Mutating a minibinder against a bacterial ABM domain-containing protein

The starting design is a 70-residue minibinder that sits with its four β-strands against a bacterial ABM domain-containing protein. All structures and effects on binding here are computed rather than measured, so they may be mistaken.

Target sequence: MVIVYVKHFLNSEGLKYFNDAWFPDAVYKEISRQPGFIAATKSIDEKNGCGHVTVKFQDEETLTAWIKKPEHDVVDLLDPYRTQAYWKAARTSDEKIDQNSTALTWKQIEAKTPPASSCTYGT

Starting design: GTVLIIDNITPEENKEILKELKELKKIVPMLVAKLDDNTIVVITSSKIAKKIVRKLKKRYPNAFFIVMPQ

A model of the two together, with the target as the first chain:
């Protein structure tokens, strides 16, 4: 079982869109049909301006297949609301967690069309 | 199991929380690991996950908690 923890940095309008439309209508309809999908949930950290997605898949292969599909491009719908010119994800698994204290590196993904007001670092 | 993510913690709070959860792991079924210096992941029952959140919210008011339903 693999777990993905995703962070999207969004303005207030973006957090509302994320919560009310983007996750339930754009994301969940696609991801819940994927081979190997187990569960997904959203949460909002308003203090830090962050929308979180947590996902469970059966294995790394089915997760990777989903990420490569055109339907995964629904993440680009958040771009107009981004306060950072990127989003980030970390992966782990129950096997890695059971092996005691596996630190994982966040993968930072550059947004395709962030607004001019978003923070960029030239990475 | 139920996934609990504990986020927005300092590295010092991470060490304290991990120590406490490793002691709890001796008496209840759970998996626990550091995801990074600011984030811990726990896999356990929904009941145990909710108890952890209630206890740690009192001690760490700036921490952010995610309980993924099963």
């Amino acid at each position: 079982m693999v777990i993905v923890y995703v962070k999207h940095f969004l303005n207030s309008e973006g957090l509302k869109y994320f919560n009310d439309a983007w996750f339930p209508d754009a994301v969940y309809k696609e991801i819940s049909r994927q081979p190997g999908f187990i569960a997904a949930t959203k949460s909002i950290d308003e203090k830090n301006g962050c929308g979180h997605v947590t996902v469970k898949f059966q294995d790394e292969e089915t997760l990777t297949a989903w990420i490569k599909k055109p339907e995964h491009d629904v993440v680009d719908l958040l771009d107009p609301y981004r306060t950072q010119a990127y989003w980030k994800a970390a992966r782990t698994s129950d096997e890695k967690i059971d092996q005691n204290s596996t630190a994982l590196t966040w993968k930072q993904i550059e947004a395709k069309t962030p607004p001019a007001s978003s923070c960029t670092y030239g990475t | 199991g139920t996934v609990l993510i504990i986020d927005n913690i300092t590295p010092e709070e991470n060490k304290e929380i991990l120590k406490e959860l490793k002691e709890l792991k001796k008496i209840v079924p759970m998996l626990v690991a550091k995801l990074d210096d600011n984030t811990i992941v726990v896999i356990t029952s929904s009941k145990i996950a909710k108890k952890i959140v209630r206890k740690l919210k009192k001690r760490y008011p700036n921490a952010f908690f995610i309980v993924m339903p099963q």

On the binder's first strand, V3 meets target I3 and K56, I5 rests against target Y5, and D7 forms a hydrogen bond to that tyrosine and a salt bridge to target K7. On the middle strands, L31, A33, V41 and I43 gather around target I97, L35 lies against target A90 and L104, and T39 touches target Y5. On the fourth strand, F64 covers target S43, I44, D45 and H52, I66 meets target Y5 and H52, and M68 spans target A39 to T41 and T54 to K56. The binder's loops add hydrogen bonds from G1 and Q70 to target K56, N8 to target D45, and D36 to target W106.

Every mutation is in the binder. Each design is made from the parent, meaning the best design so far, and compared with it.

Design 1. F64H/Q70E is expected to reduce affinity. Binder H64 gains a hydrogen bond to target S43 but gives up the phenylalanine's contact with I44, and binder N8 loses its bond to target D45. Binder E70 turns the hydrogen bond with target K56 into a salt bridge. The new polar contacts may not repay the lost packing, although the two mutations cannot be judged separately. The starting design remains the parent.

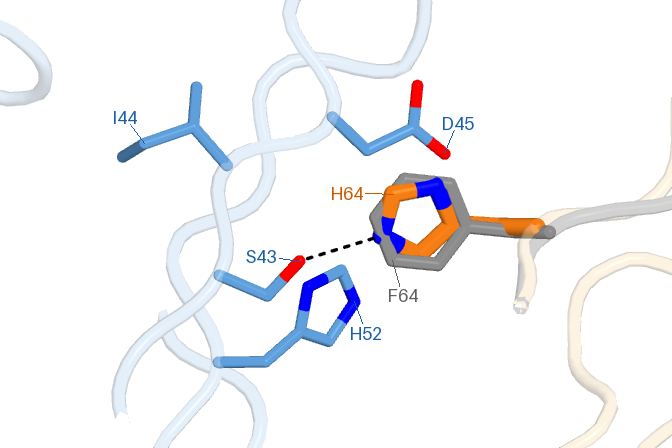
F64H beside target S43, I44, D45 and H52, with the old side chain in gray, the new one in orange and target residues in blue. Dashes in these pictures mark polar contacts in a single prediction; a bond that most other predictions lack is treated as absent in the text.

Design 2. D7E/I66Y brings a large predicted reduction in affinity. The binder adopts a different pose: residue 7 leaves target Y5 and K7 for M1, I3 and a salt bridge with K56, while residue 66 moves from target Y5 and H52 to T92. Both side chains grow, which suggests that the original arrangement around target Y5 cannot accommodate them together.

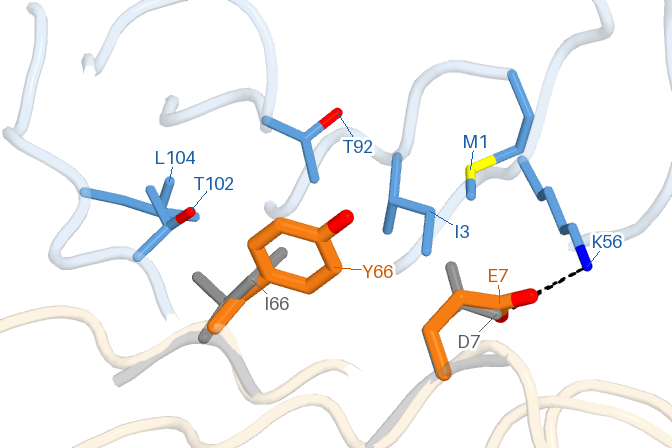
D7E/I66Y with target M1, I3, K56 and T92, the old binder overlaid on the new pose.

Design 3. With L31V/I43V, affinity is expected to fall sharply. In the parent, both residues touch target D94 and I97, with L31 also reaching target D98 and I43 reaching target I3. Neither valine keeps a steady contact, and binder A33 and V41 lose target I97 as well. Valine is still hydrophobic, so the likely problem is its shorter reach.

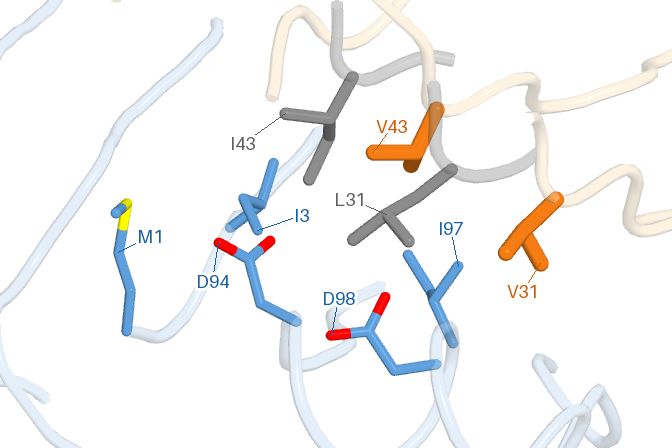
L31V/I43V near target I3, D94, I97 and D98.

Design 4. T39D/I66V is predicted to reduce affinity greatly. The parent's T39 and I66 both lie against target Y5, and I66 also meets target H52. The variant cannot be placed reliably, so its contacts are unknown. A carboxylate could be costly to bury beside the tyrosine ring, and valine could leave a gap.

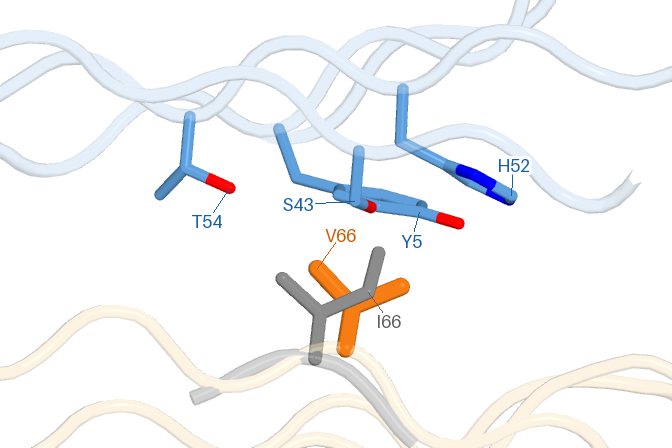
I66V with target Y5, S43, H52 and T54.

Design 5. For F64S/M68R, the expected loss of affinity is large. No dependable bound structure emerges. Serine removes the ring that covers target S43 to D45 and H52, while arginine puts a positive charge where methionine lies beside target K56. Either could plausibly unseat the binder's fourth strand.

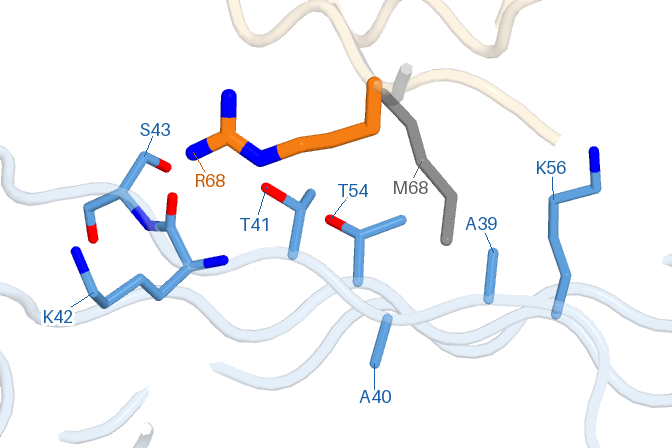
M68R overlaid on the parent's pose, with target A39 to S43, T54 and K56.

Design 6. V3I/F64V is expected to reduce affinity steeply. The binding geometry is uncertain, leaving only the parent's contacts to reason from. Isoleucine adds bulk against target I3 and K56, and valine probably cannot cover the surface around target I44 and H52 as a flat ring does.

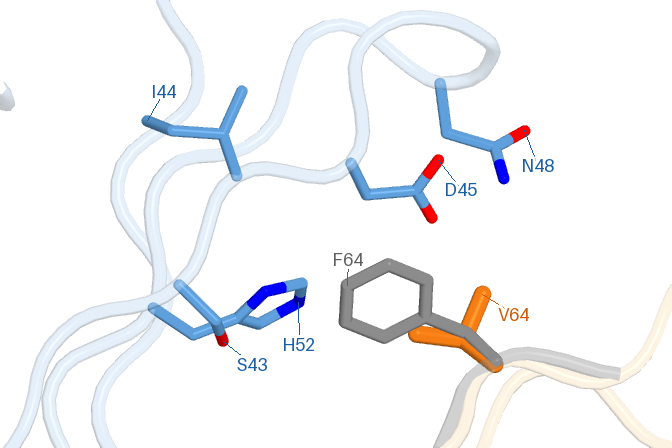
F64V overlaid on the parent's pose, with target S43, I44, D45, N48 and H52.

Design 7. V32W/K34N leaves predicted affinity about the same. Binder position 32 only grazes target I97 before and after, and position 34 likewise skims target T102. Binder L35 gains contact with target Y5 and loses its packing against L104. The mutated side chains seem peripheral, which would explain the tolerance. Neither mutation is carried forward from this design.

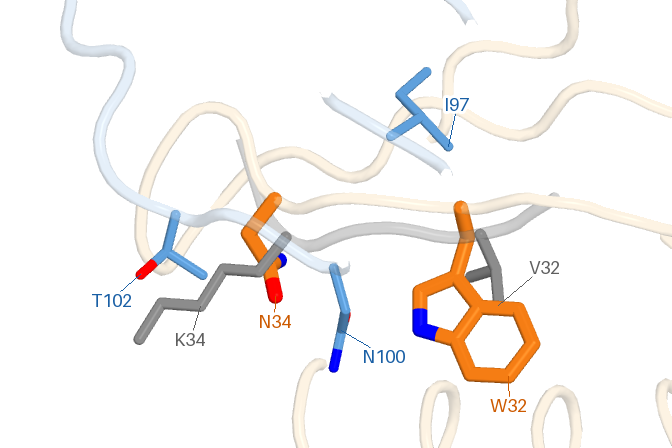
V32W/K34N near target I97, N100 and T102.

Design 8. V32F/I66F lowers the expected affinity. Binder F32 still only brushes target I97. Binder F66 keeps target Y5 and H52 and spreads onto T41, K42, S43, V53 and T54. The contacts do not explain the loss, and they show that a wider footprint need not improve a prediction.

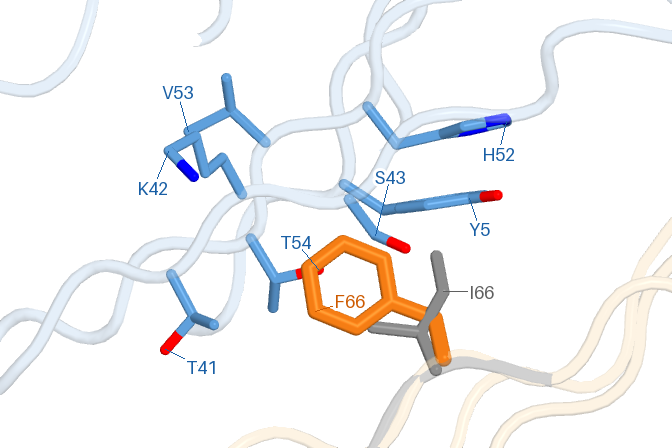
I66F among target Y5, T41 to S43 and H52 to T54.

Design 9. D7K/D36L is predicted to reduce affinity severely. The variant has no trustworthy placement. Lysine replaces the aspartate that pairs with target K7, probably turning attraction into repulsion, and the leucine side chain cannot reproduce the hydrogen bond from binder D36 to target W106.

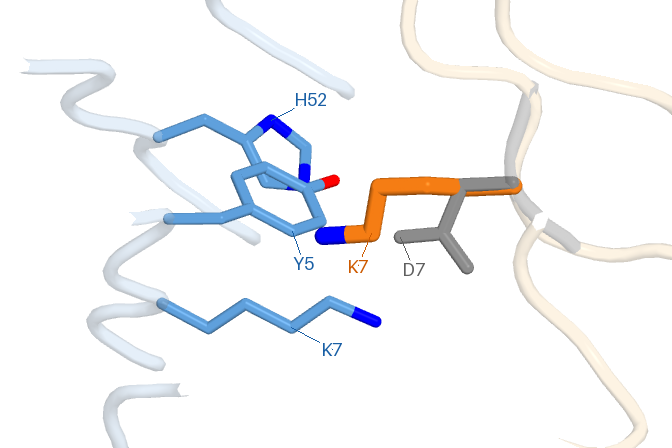
D7K overlaid on the parent's pose, with target Y5, K7 and H52.

Design 10. D36E/Q70H is expected to enhance affinity. Where the aspartate bonds only to target W106, binder E36 lies along target T105 and W106, bonds to the W106 backbone, and pairs its own backbone with that of target L104. Binder K34 gains backbone hydrogen bonds to target T102 and L104, and binder A33 now touches L104. Meanwhile binder H70 only skims target A39 and K56, and binder N8 loses its bond to target D45. Closer strand-like pairing is a plausible source of the gain, though neither mutation is tested alone. This design becomes the parent.

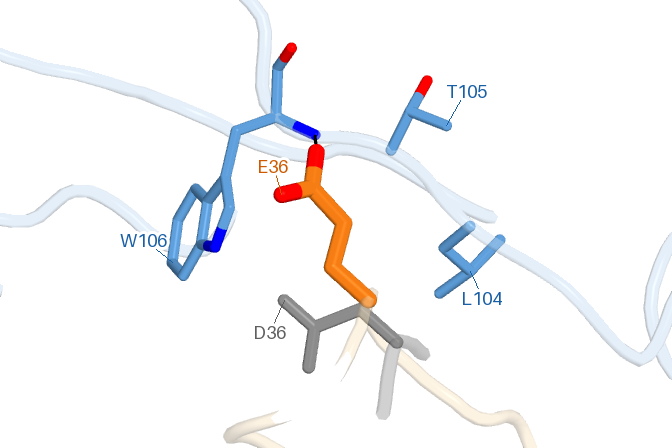
D36E beside target L104, T105 and W106.

Design 11. With L35Y/F64Y, predicted affinity drops far below the parent's. Binder Y35 keeps most of the leucine's neighbors, exchanging target T105 for T92, and binder Y64 adds hydrogen bonds to target S43 and the I44 backbone. However, binder A33 loses target T102 and L104, and binder K34 loses its backbone bond to T102. The bulkier residue 35 may pry that pairing apart, although the hydroxyl at 64 may also carry a cost.

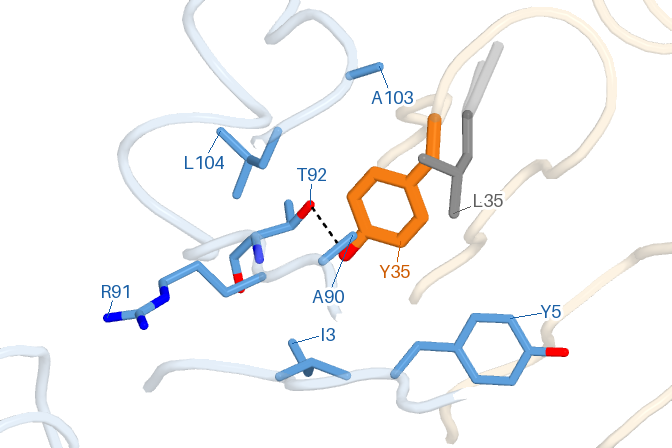
L35Y surrounded by target Y5, A90, T92 and L104.

Design 12. K34N/M68F enhances the predicted affinity. Binder N34 keeps the backbone bonds to target T102 and L104, and binder F68 covers the same target residues as methionine, A39 to T41 and T54 to K56. Binder N8 gains hydrogen bonds to target K7 and D45. A rigid ring may fill its site better than a flexible chain. Design 7 hints that K34N matters little, but its parent and partner mutation differ, so the credit stays shared. Both mutations pass into the new parent.

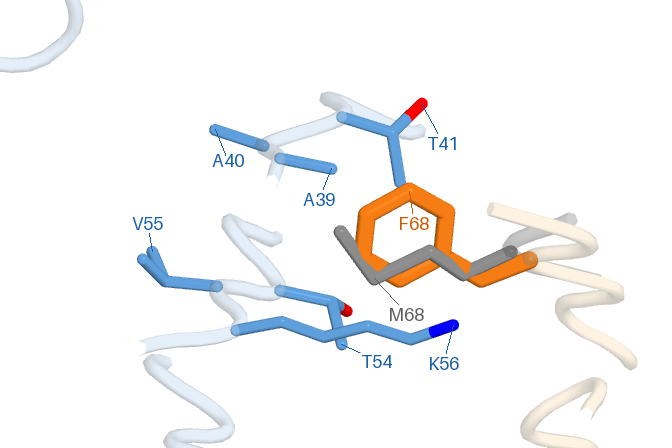
M68F against target A39 to T41 and T54 to K56.

Design 13. A33G/E36K is expected to cut affinity substantially. Alanine touches target I97, T102 and L104, whereas glycine hardly reaches I97. Binder K36 retains backbone bonds to target L104 and W106 but no longer rests against the tryptophan. Binder N34 loses its bond to target T102, and binder N8 its bonds to target K7 and D45. A more flexible strand, the charge reversal, or both may loosen the pairing.

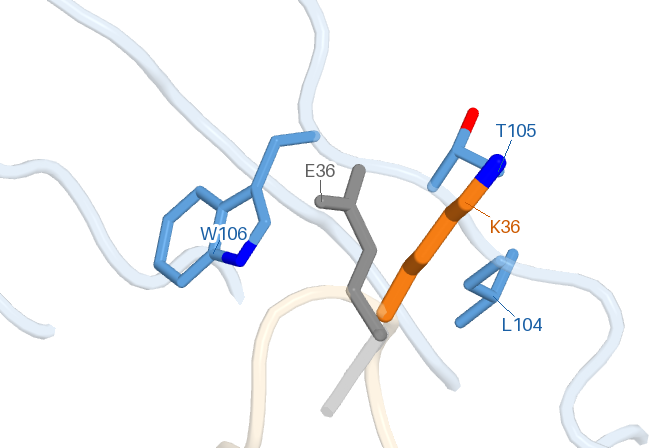
E36K beside target L104, T105 and W106.

Design 14. For D7S/F64Y, a large reduction in affinity is predicted. No convincing pose is found. Serine cannot preserve the aspartate's salt bridge to target K7, and tyrosine adds a hydroxyl to the ring that sits against target S43 to D45. F64Y also appears in design 11, but never alone, so its share is unresolved.

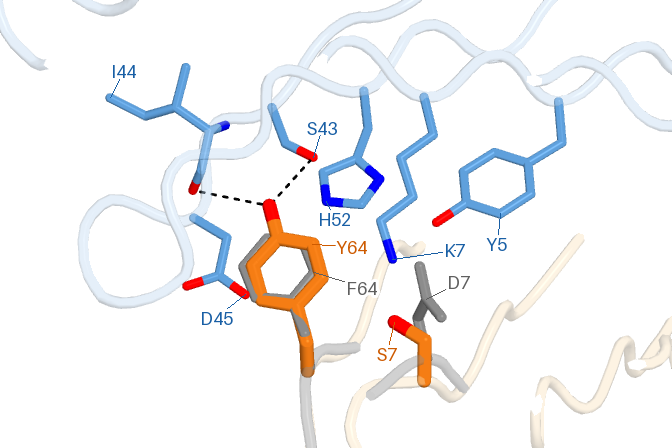
D7S/F64Y with target Y5, K7, S43 to D45 and H52.

Design 15. E36Y/V41Y is expected to reduce affinity by a wide margin. Binder V41 scarcely meets target L104 in the parent, while Y41 reaches target Y5 and W106. Binder Y36 touches target A90 and W106 but lacks the glutamate's hydrogen bonds. The pose shifts: binder D37 gains a salt bridge to target K88, while binder V3, N8 and L31 lose target K56, K7 and D94, respectively. The added rings appear to displace the binder.

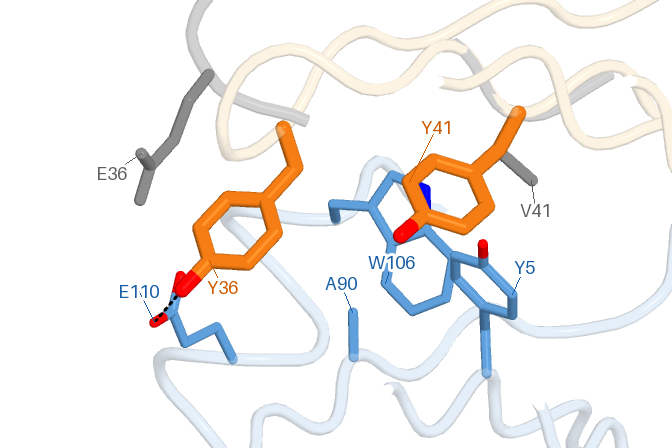
E36Y/V41Y with target Y5, A90, W106 and E110, the old binder overlaid on the new pose.

Design 16. G1Q/F64K sharply reduces the expected affinity. Binder residue 1 keeps its backbone bond to target K56. Binder K64 hydrogen-bonds to target S43 and the I44 backbone, but of the ring's packing only the contact with target H52 survives. Binder N8, F68 and H70 also lose contacts with target K7, V55 and K56, respectively. As in design 1, polar bonds seem a poor substitute for the phenyl ring, though an effect of G1Q is not excluded.

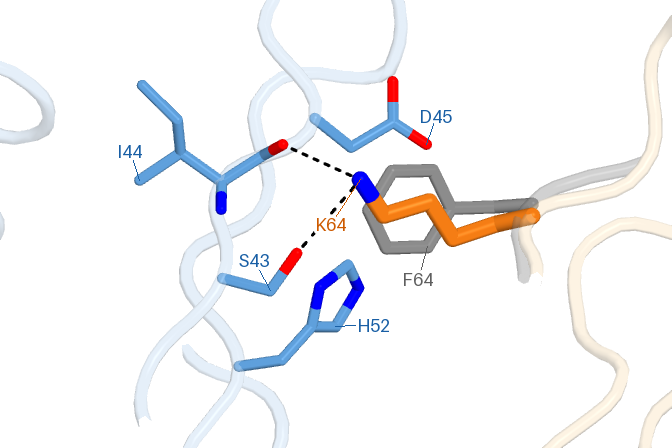
F64K beside target S43, I44, D45 and H52.

The best design overall is design 12, which carries K34N/D36E/M68F/Q70H. Its interface is modelled with confidence, and its affinity is expected to be greatly enhanced over the start.

Final design: GTVLIIDNITPEENKEILKELKELKKIVPMLVANLEDNTIVVITSSKIAKKIVRKLKKRYPNAFFIVFPH

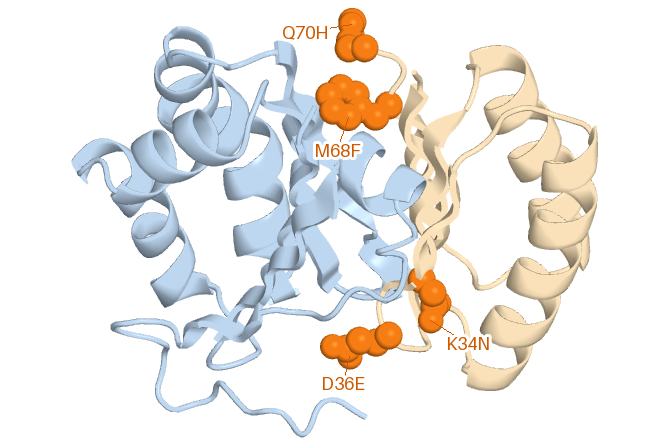
The final complex, with the target in pale blue, the binder in pale orange and side chains that differ from the start as orange spheres.

Against this target, the predictions favor a hydrophobic fourth strand, with binder F64 over target S43 to D45 and H52, I66 against target Y5 and H52, and F68 across target A39 to T41 and T54 to K56. They favor aspartate at binder position 7 for target Y5 and K7, supported by binder N8, and aliphatic side chains at 31 and 43 long enough to reach the target helix around D94. Binder residues 33 to 36 fare best running along target T102 to W106, with alanine at 33, backbone hydrogen bonds from 34, leucine at 35 and glutamate at 36.

Because the mutations come in pairs, these preferences are inferences. The predictions disfavor designs that replace F64, resize I66, lengthen or remove the acid at 7, shorten 31 and 43, or put glycine at 33, tyrosine at 35, 36 or 41, or a positive charge at 7, 36 or 68. New hydrogen bonds and salt bridges do not appear to make up for disturbing the hydrophobic fit or the backbone pairing.